A nanobody against the acyl carrier protein of Listeria

The surface we are looking at is a mostly helical face of the Listeria acyl carrier protein, where a patch of hydrophobic side chains lies between charged residues. A nanobody covers it. All the structures and outcomes here are a model's predictions, and none comes from an experiment.

Here is the target: MDNLKGQQVFLTLKEFIVDIIGEDVAEFIEIAPSSRFVQDLEMDSIQIVVFAEKVKKEYDMSTKFVGWISKKSMRKIMNMTVGDVVEFIVHKQ

And here is the starting nanobody: QVQLQESGGGLVQPGGSLRLSCAASGSTFGISPMGWYRQDPGKGRELVALITSSGLMLYAGSVKGRFTISRDNAKNTVYLEMSSLKPEDTAVYYCNAVDIGKGGGRREFWGQGTQVTVSS

Folding the sequences together gives this model.
Amino acid sequence: MDNLKGQQVFLTLKEFIVDIIGEDVAEFIEIAPSSRFVQDLEMDSIQIVVFAEKVKKEYDMSTKFVGWISKKSMRKIMNMTVGDVVEFIVHKQ
Amino acid sequence: QVQLQESGGGLVQPGGSLRLSCAASGSTFGISPMGWYRQDPGKGRELVALITSSGLMLYAGSVKGRFTISRDNAKNTVYLEMSSLKPEDTAVYYCNAVDIGKGGGRREFWGQGTQVTVSS
């Protein structure tokens, strides 16, 4: 993720994640584009849907984002990274 | 403090339908995701469906296409329309409501559960 737009989106998503997991927890983990929501950030389904709602509201992505998430198998969601969401947002425009 | 009241469970034949309701009362401001979990004897609770206040929905793969979650924000009530019910859907269904506050604070509320039994 080397372009300026992608970097700006990542920082916004990181802020959402910190708001959800809390600053105390965020001090002990790395939040990077390669971070997986489930395996690395240890987010549960509730935290993930709250994150998805923040993304939907921020980027006005109600149809495309919900459709994208809804098509993924549970295994693919478990391996999803923050960078995957950044790329989706950047390419959706 | 938030209280959740489930209703609509019962006994139904395979292929049948049920509609579960869950009404939230009390200090409901800030509650966004609500939904349903279910529990078989000897297993932990598994997610069935979640819905946010803005209508974003998540379903477990085993119920997708058969169950529909919906929400009435004015009544603070969430519904689960269950169709094409199978014996493996037999479980206690629990309503869940969550508010994740700033700083990672998490308020989580559960109903007492409603039994759904699918049997011939």
């Amino acid at each position: 993720m080397d372009n300026l737009k992608g970097q700006q989106v990542f920082l916004t998503l990181k802020e959402f994640i910190v708001d959800i997991i809390g600053e105390d927890v965020a001090e002990f983990i790395e939040i990077a584009p390669s971070s997986r929501f489930v395996q690395d950030l240890e987010m549960d389904s509730i935290q993930i849907v709250v994150f998805a709602e923040k993304v939907k509201k921020e980027y006005d992505m109600s149809t495309k984002f919900v459709g994208w998430i809804s098509k993924k198998s549970m295994r693919k969601i478990m391996n999803m990274t923050v960078g995957d969401v950044v790329e989706f947002i950047v390419h959706k425009q | 403090q938030v209280q959740l009241q489930e209703s609509g469970g019962g006994l139904v034949q395979p292929g049948g339908s049920l509609r579960l309701s869950c009404a939230a009362s009390g200090s409901t401001f800030g509650i966004s995701p609500m939904g349903w979990y279910r529990q078989d004897p000897g297993k932990g609770r598994e997610l069935v469906a979640l819905i946010t206040s803005s209508g974003l929905m998540l379903y477990a793969g085993s119920v997708k296409g058969r169950f529909t979650i919906s929400r009435d924000n004015a009544k603070n009530t969430v519904y689960l329309e269950m169709s094409s019910l199978k014996p493996e859907d037999t479980a206690v269904y629990y309503c869940n409501a969550v508010d994740i506050g700033k700083g990672g604070g998490r308020r989580e509320f559960w109903g007492q559960g409603t039994q759904v039994t699918v049997s011939s």

We number each chain sequentially, without an antibody scheme. At the start, the binder's P33 in CDR1, L50, L56 and L58 in CDR2, and V98 and I100 in CDR3 cover the patch around target I46, V49 and V50. On one side, binder S32, T52, S53 and S54 hydrogen-bond to target E53. On the other, binder R106 forms a salt bridge with target D44. Each design is made from the best one so far, which we call the reference, and is compared with it.

1. We begin with L56D and G104I. Binder L56 rests against target V49, A52 and V66, while G104 shares a backbone hydrogen bond with target D19. This variant is predicted to bind far less tightly than the reference, and we set it aside. No reliable pose emerges, so there are no new contacts to inspect. A charge on a hydrophobic patch could be costly, as could losing a flexible glycine, but we cannot separate the two.

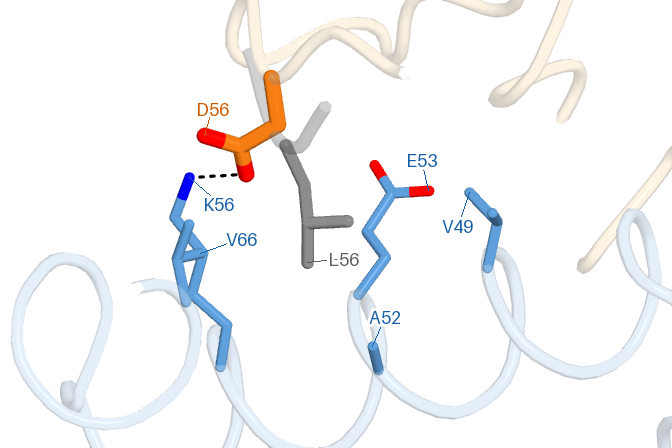
Binder mutation L56D, with the old side chain in gray, the new one in orange, and target V49, A52, E53, K56 and V66 in blue. In every panel, a dashed line is a polar contact in that particular model; the discussion ignores those that don't recur across predictions.

2. Now take S53T with L56V. Binder S53 hydrogen-bonds to target E53, and L56 lies on target V49, A52 and V66. For the binder carrying both, the computed association is favored, and this becomes the reference. T53 keeps its bond and adds one involving the backbone, while V56 retains target V49 and A52. Binder L58 gains target S45 and M74, and I100 gains target I46. Perhaps the shorter valine lets its neighbors settle closer, though either mutation could be responsible.

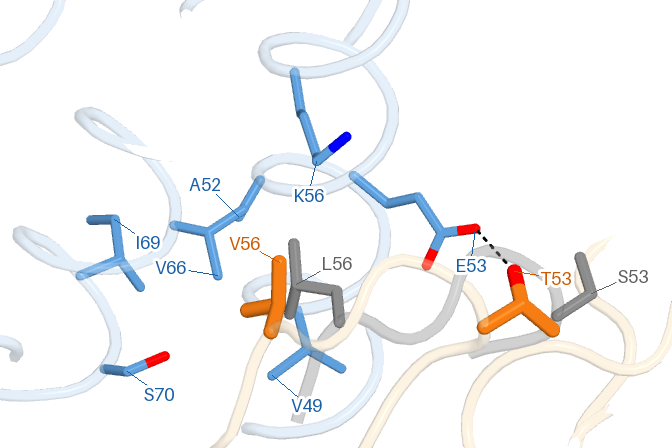
Binder mutations L56V and S53T beside target V49, A52, E53 and V66.

3. This design combines L50V, V56P and V98F. Binder L50 touches target S45, I46 and V49, V56 touches target V49 and A52, and V98 meets target I46. The prediction reads as a much worse binder, so the reference stays. The nanobody cannot be placed with confidence. Shortening one side chain, constraining the backbone and adding a ring might each spoil the fit.

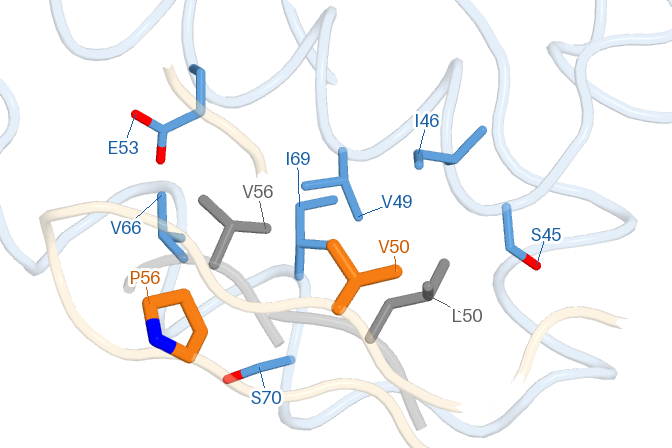
Binder mutations L50V and V56P with target S45, I46, V49 and V66.

4. Next come S32D, S54G and M57T. In the reference, binder S32 hydrogen-bonds to target E53, S54 leans on target E53 and K56, and M57 grazes target S70. The modelled effect is favorable, and all three carry forward in a new reference. G54 makes backbone hydrogen bonds with target E53 and K56, while T57 remains at the edge of target S70. Yet D32 puts a negative charge near target E53, T53 loses its bonds to that glutamate, and P33 leaves target V50. Glycine may allow a backbone fit that outweighs these costs, but no mutation is isolated here.

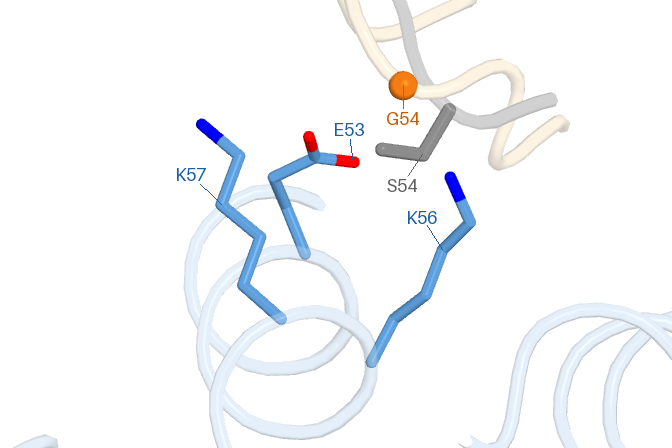
Binder mutation S54G near target E53, K56 and K57.

5. P33L replaces a binder proline that now sits on target I46 and V49. The calculations indicate that it disfavors complex formation, and we keep the proline. Leucine touches only I46 of that pair. Binder V56 gains target V66 and D32 moves clear of target E53, but I100 loses target Q47. The compact, rigid ring may hold CDR1 in a shape that suits this surface.

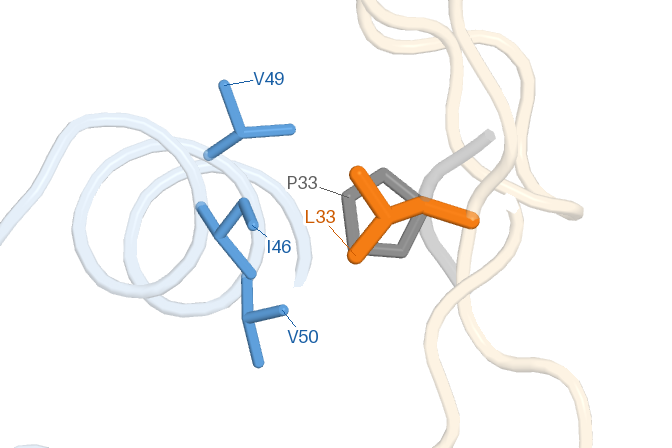
Binder mutation P33L facing target I46, V49 and V50.

6. G54H adds a side chain where the binder has backbone hydrogen bonds with target E53 and K56. For this binder, the mutation is predicted to be about neutral, and glycine stays. Histidine hydrogen-bonds to target E53 and lies against target E53, K56 and K57, but the backbone bond to K56 goes. There seems to be room for a ring, with the gains roughly offsetting the loss.

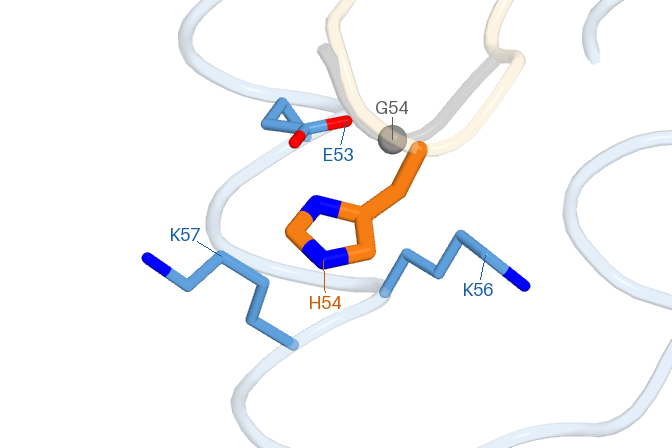
Binder mutation G54H alongside target E53, K56 and K57.

7. With L50F, we change the binder leucine that spans target S45, I46 and V49. This variant is expected to bind less tightly than the reference, and it is dropped. Phenylalanine keeps only target I46, so the larger side chain reaches less of the surface. A flat, stiff ring probably follows this helix less well than a branched leucine does.

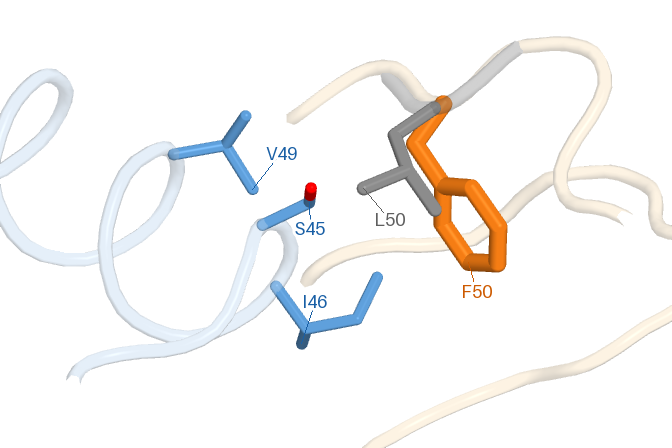
Binder mutation L50F with target S45, I46 and V49.

8. Here we pair P33I with G54S. Binder P33 covers target I46 and V49, and G54 has its backbone bonds to target E53 and K56. The computed association is disfavored relative to the reference, which stands. I33 adds target V50, S54 bonds to both of glycine's partners, and T53 regains a bond to target E53. Binder D32 moves away from that glutamate, while I100 loses target Q47. These contacts do not explain the decline; altered backbone preferences might.

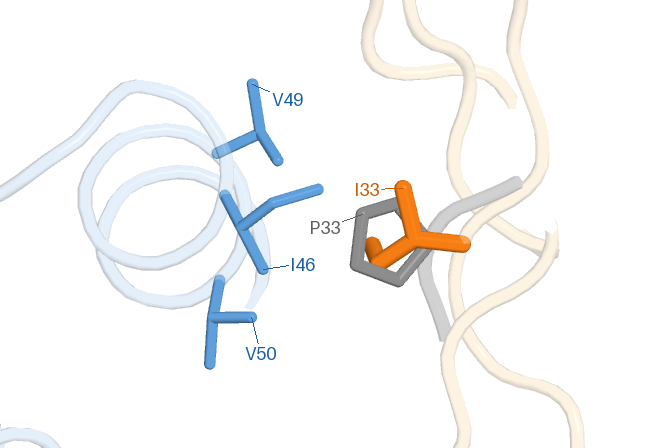
Binder mutation P33I beside target I46, V49 and V50.

9. Consider T52I with V56F. Binder T52 touches target V49 and hydrogen-bonds to target E53, while V56 sits against target A52 and E53. The model marks this as a far worse binder, and neither mutation is kept. I52 contacts target V49, V50 and E53 but has no hydroxyl to offer, and F56 extends to target F65, V66 and I69. Meanwhile, binder L50 loses target V49, and G54 loses its bond to target E53. The added bulk plausibly pushes CDR2 out of position.

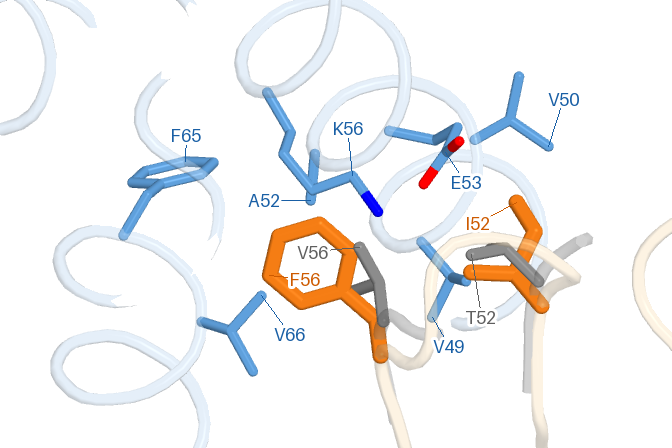
Binder mutations V56F and T52I among target V49, A52, E53, F65 and V66.

10. G54Y and V56W come together. Binder G54 makes backbone bonds with target E53 and K56, and V56 meets target A52 and E53. The predicted effect is strongly unfavorable, leaving the reference unchanged. The model finds no trustworthy arrangement of the complex. Two large rings so close together may be more than this turn can fit against the target.

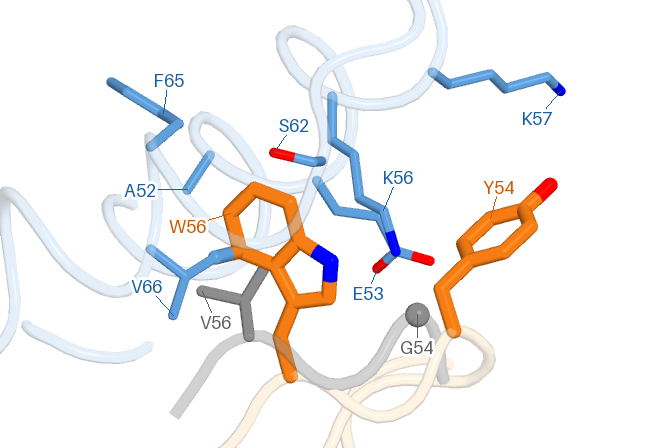
Binder mutations V56W and G54Y with target A52, E53, K56, F65 and V66.

11. T52S removes a methyl group from the binder threonine that touches target V49 and E53 and hydrogen-bonds to the latter. Our calculations indicate that this favors complex formation, and it becomes the reference. Serine gives up target V49 but keeps both its contact and its bond with target E53. The hydroxyl appears to be the useful part, and a smaller residue may position it more easily. That also fits design 9, where isoleucine has more bulk and no hydroxyl.

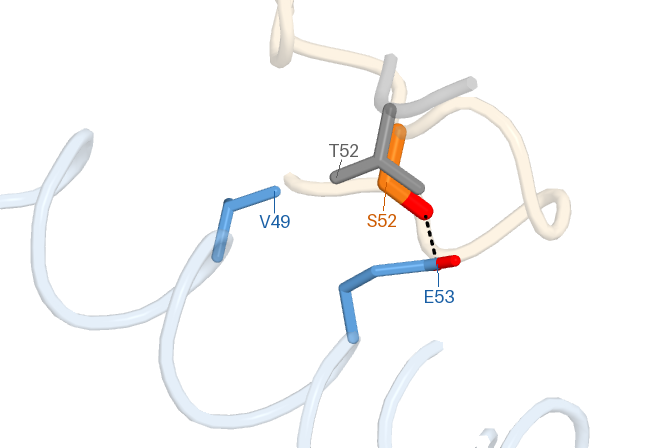
Binder mutation T52S next to target V49 and E53.

12. Now we have P33L, L58S and I100V. Binder P33 lies on target I46 and V49, L58 on target S45, V49 and M74, and I100 on target V50. Together they are predicted to hinder binding severely, and none is retained. L33 reaches target I46, V49 and V50, and V100 keeps target V50, but S58 only brushes target V49. Losing leucine's hydrophobic cover is a likely cost, although P33L already does harm alone in design 5.

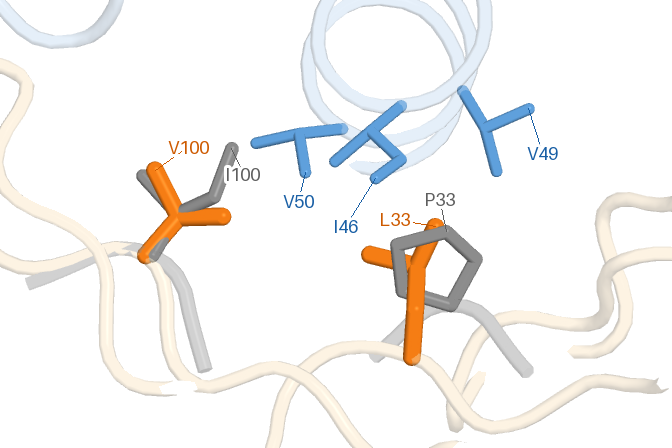
Binder mutations P33L and I100V near target I46, V49 and V50.

13. In CDR3, we turn to I100L and R106Y. Binder I100 touches target V50, while R106 pairs with target D44 and lies along target I46. By prediction, this variant should bind less tightly than the reference, so it goes no further. Neither new residue holds a steady contact with the target. Tyrosine cannot replace arginine's positive charge, and the missing salt bridge may release the loop, though this design alone cannot assign the blame.

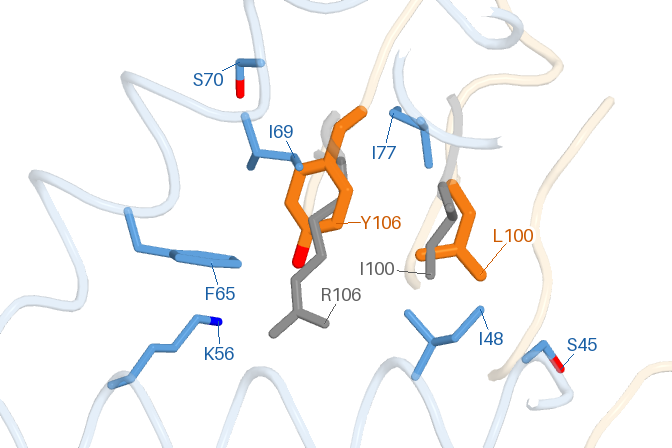
Binder mutations R106Y and I100L, with the old binder laid onto the new pose, and target S45, I48, F65, I69 and I77.

14. V56T swaps a methyl for a hydroxyl on the binder valine, which in this reference contacts target A52 and V66. The modelled association is strongly disfavored, and valine stays. Threonine leaves both hydrophobic partners and hydrogen-bonds to target E53, and binder R106 loses its contact with target I46. Because the shape hardly changes, polarity is the likely cause: an extra hydrogen bond seems a poor trade for covering this nonpolar spot.

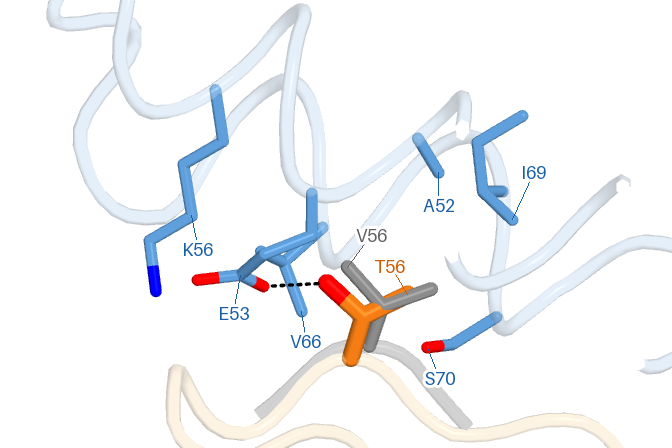
Binder mutation V56T with target A52, E53 and V66.

15. Here is I100L alone, changing the binder isoleucine that rests on target V50. The prediction is an essentially neutral change, and the reference holds. Leucine makes the same contact, so this site appears to accept either branching pattern. Since design 13 starts from the same reference, its decline now points to R106Y, at least in that pairing.

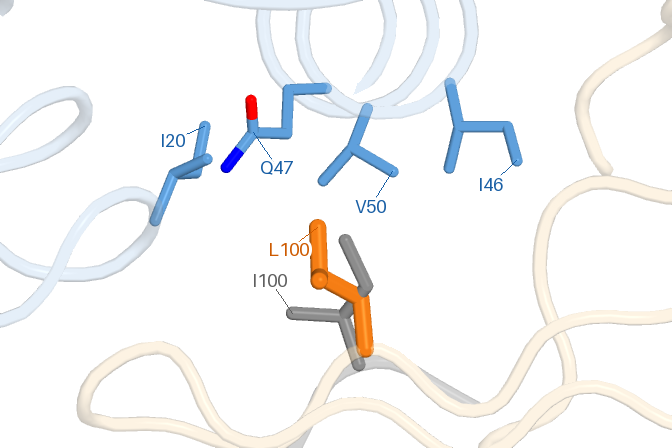
Binder mutation I100L beside target I20, I46, Q47 and V50.

16. E108Q removes a negative charge from a binder residue that just skims target I46. We see no appreciable computed effect, and the mutation is not carried forward. Glutamine skims the same residue. This position probably lies too far toward the rim for its charge to matter much.

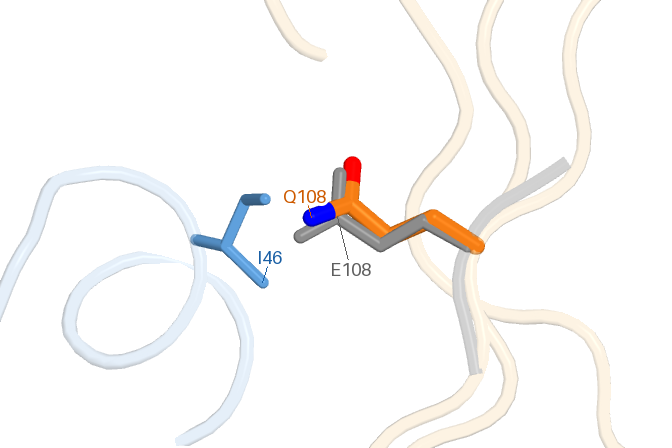
Binder mutation E108Q near target I46.

17. We return to P33L, now with serine at binder position 52. The proline still sits on target I46 and V49. The calculations indicate that the mutation greatly disfavors complex formation, so the reference is unchanged. Leucine keeps both partners and adds target V50, and binder D32 no longer sits close to target E53. Those apparent gains do not account for the outcome, which again suggests a role for proline in shaping the loop.

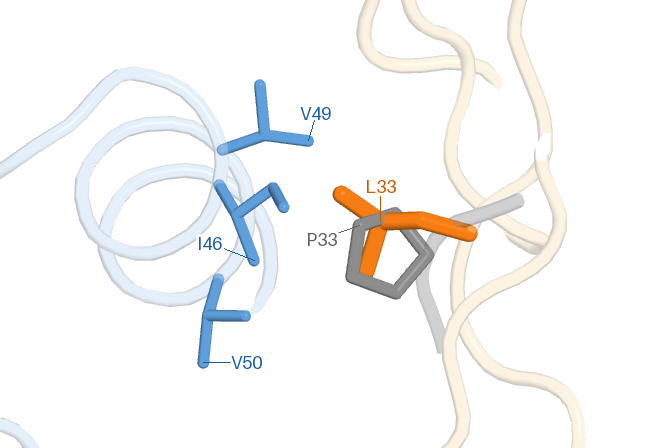
Binder mutation P33L with target I46, V49 and V50.

18. This design joins I100M and G101R. Binder I100 contacts target V50, and G101 has no lasting contact with the target. The pair is predicted to help binding, and gives us a new reference. Methionine stays on target V50, and arginine finds no stable partner, so the contacts leave the gain unexplained. A more adaptable side chain at 100 could contribute, as could added positive charge near an acidic target.

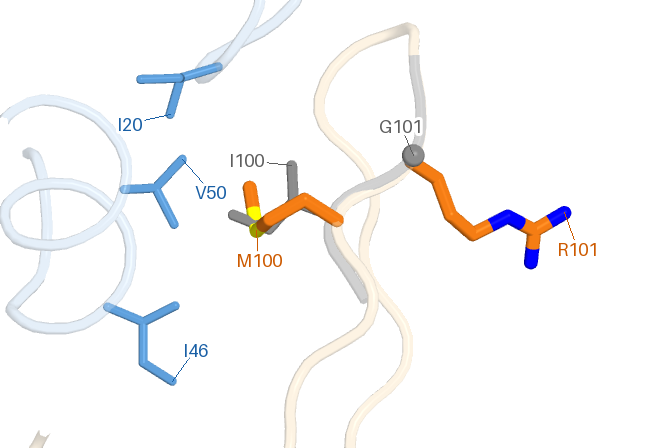
Binder mutations I100M and G101R alongside target I20, I46 and V50.

19. P33I now comes by itself, replacing the binder proline over target I46 and V49. The variant is expected to bind less tightly than the reference, and we leave it behind. Isoleucine shifts onto target V49 and V50. Binder V56 gains target V49 and D32 moves off target E53, but T57 loses the hydrogen bonds it makes to target S70 in the reference. A change in CDR1 thus seems able to disturb how CDR2 sits.

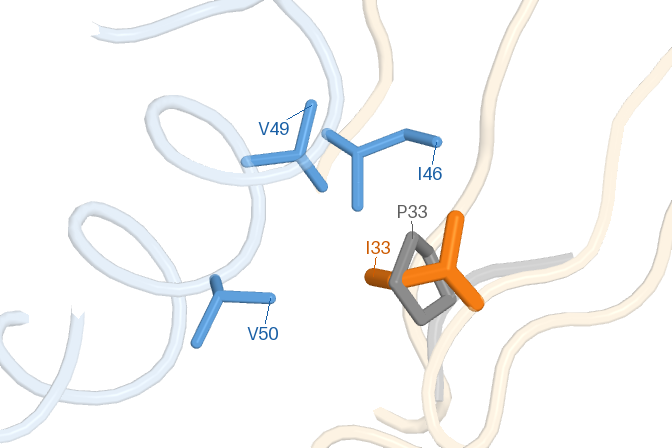
Binder mutation P33I facing target I46, V49 and V50.

The best overall is design 18, which carries S32D, T52S, S53T, S54G, L56V, M57T, I100M and G101R. It is predicted to be a far better binder than the starting nanobody, and its interface is modelled with confidence.

Here is its sequence: QVQLQESGGGLVQPGGSLRLSCAASGSTFGIDPMGWYRQDPGKGRELVALISTGGVTLYAGSVKGRFTISRDNAKNTVYLEMSSLKPEDTAVYYCNAVDMRKGGGRREFWGQGTQVTVSS

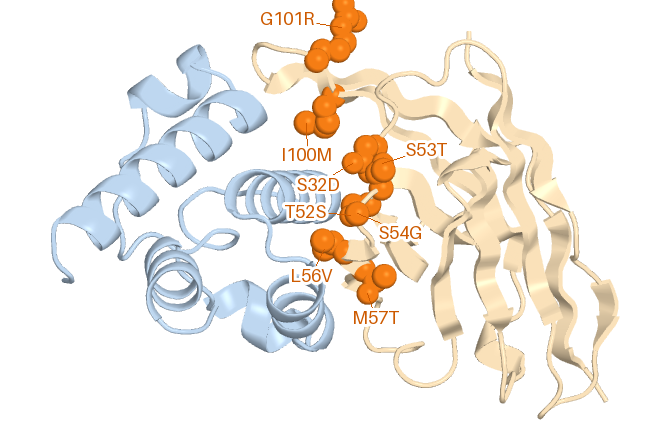
The whole final complex, with the target in pale blue, the binder in pale orange, and side chains that differ from the start as orange spheres.

So what does this target want? The predictions favor modestly sized nonpolar side chains over its hydrophobic patch. Binder P33, L50, L58 and V98 together cover target I46 and V49, with L58 also reaching target M74, and binder V56 sits on target A52. Over target V50, binder position 100 accepts isoleucine or leucine, and methionine does well in the company of R101.

Around that patch, the predictions favor a small hydroxyl at binder position 52 for target E53, and arginine at 106 for target D44. Glycine at binder position 54 supplies a backbone bond, with histidine about equally good. Binder T57 and framework K64 add hydrogen bonds around target S70, though neither is tested alone.

The predictions argue against replacing binder P33 with leucine or isoleucine, putting phenylalanine at 50, making 56 polar, or giving up the salt bridge at 106. Designs with large rings at 56 or serine at 58 also fare badly, although always alongside other mutations. On this surface, touching more target residues is a poor guide to predicted binding, and a compact fit with matching chemistry is a better one.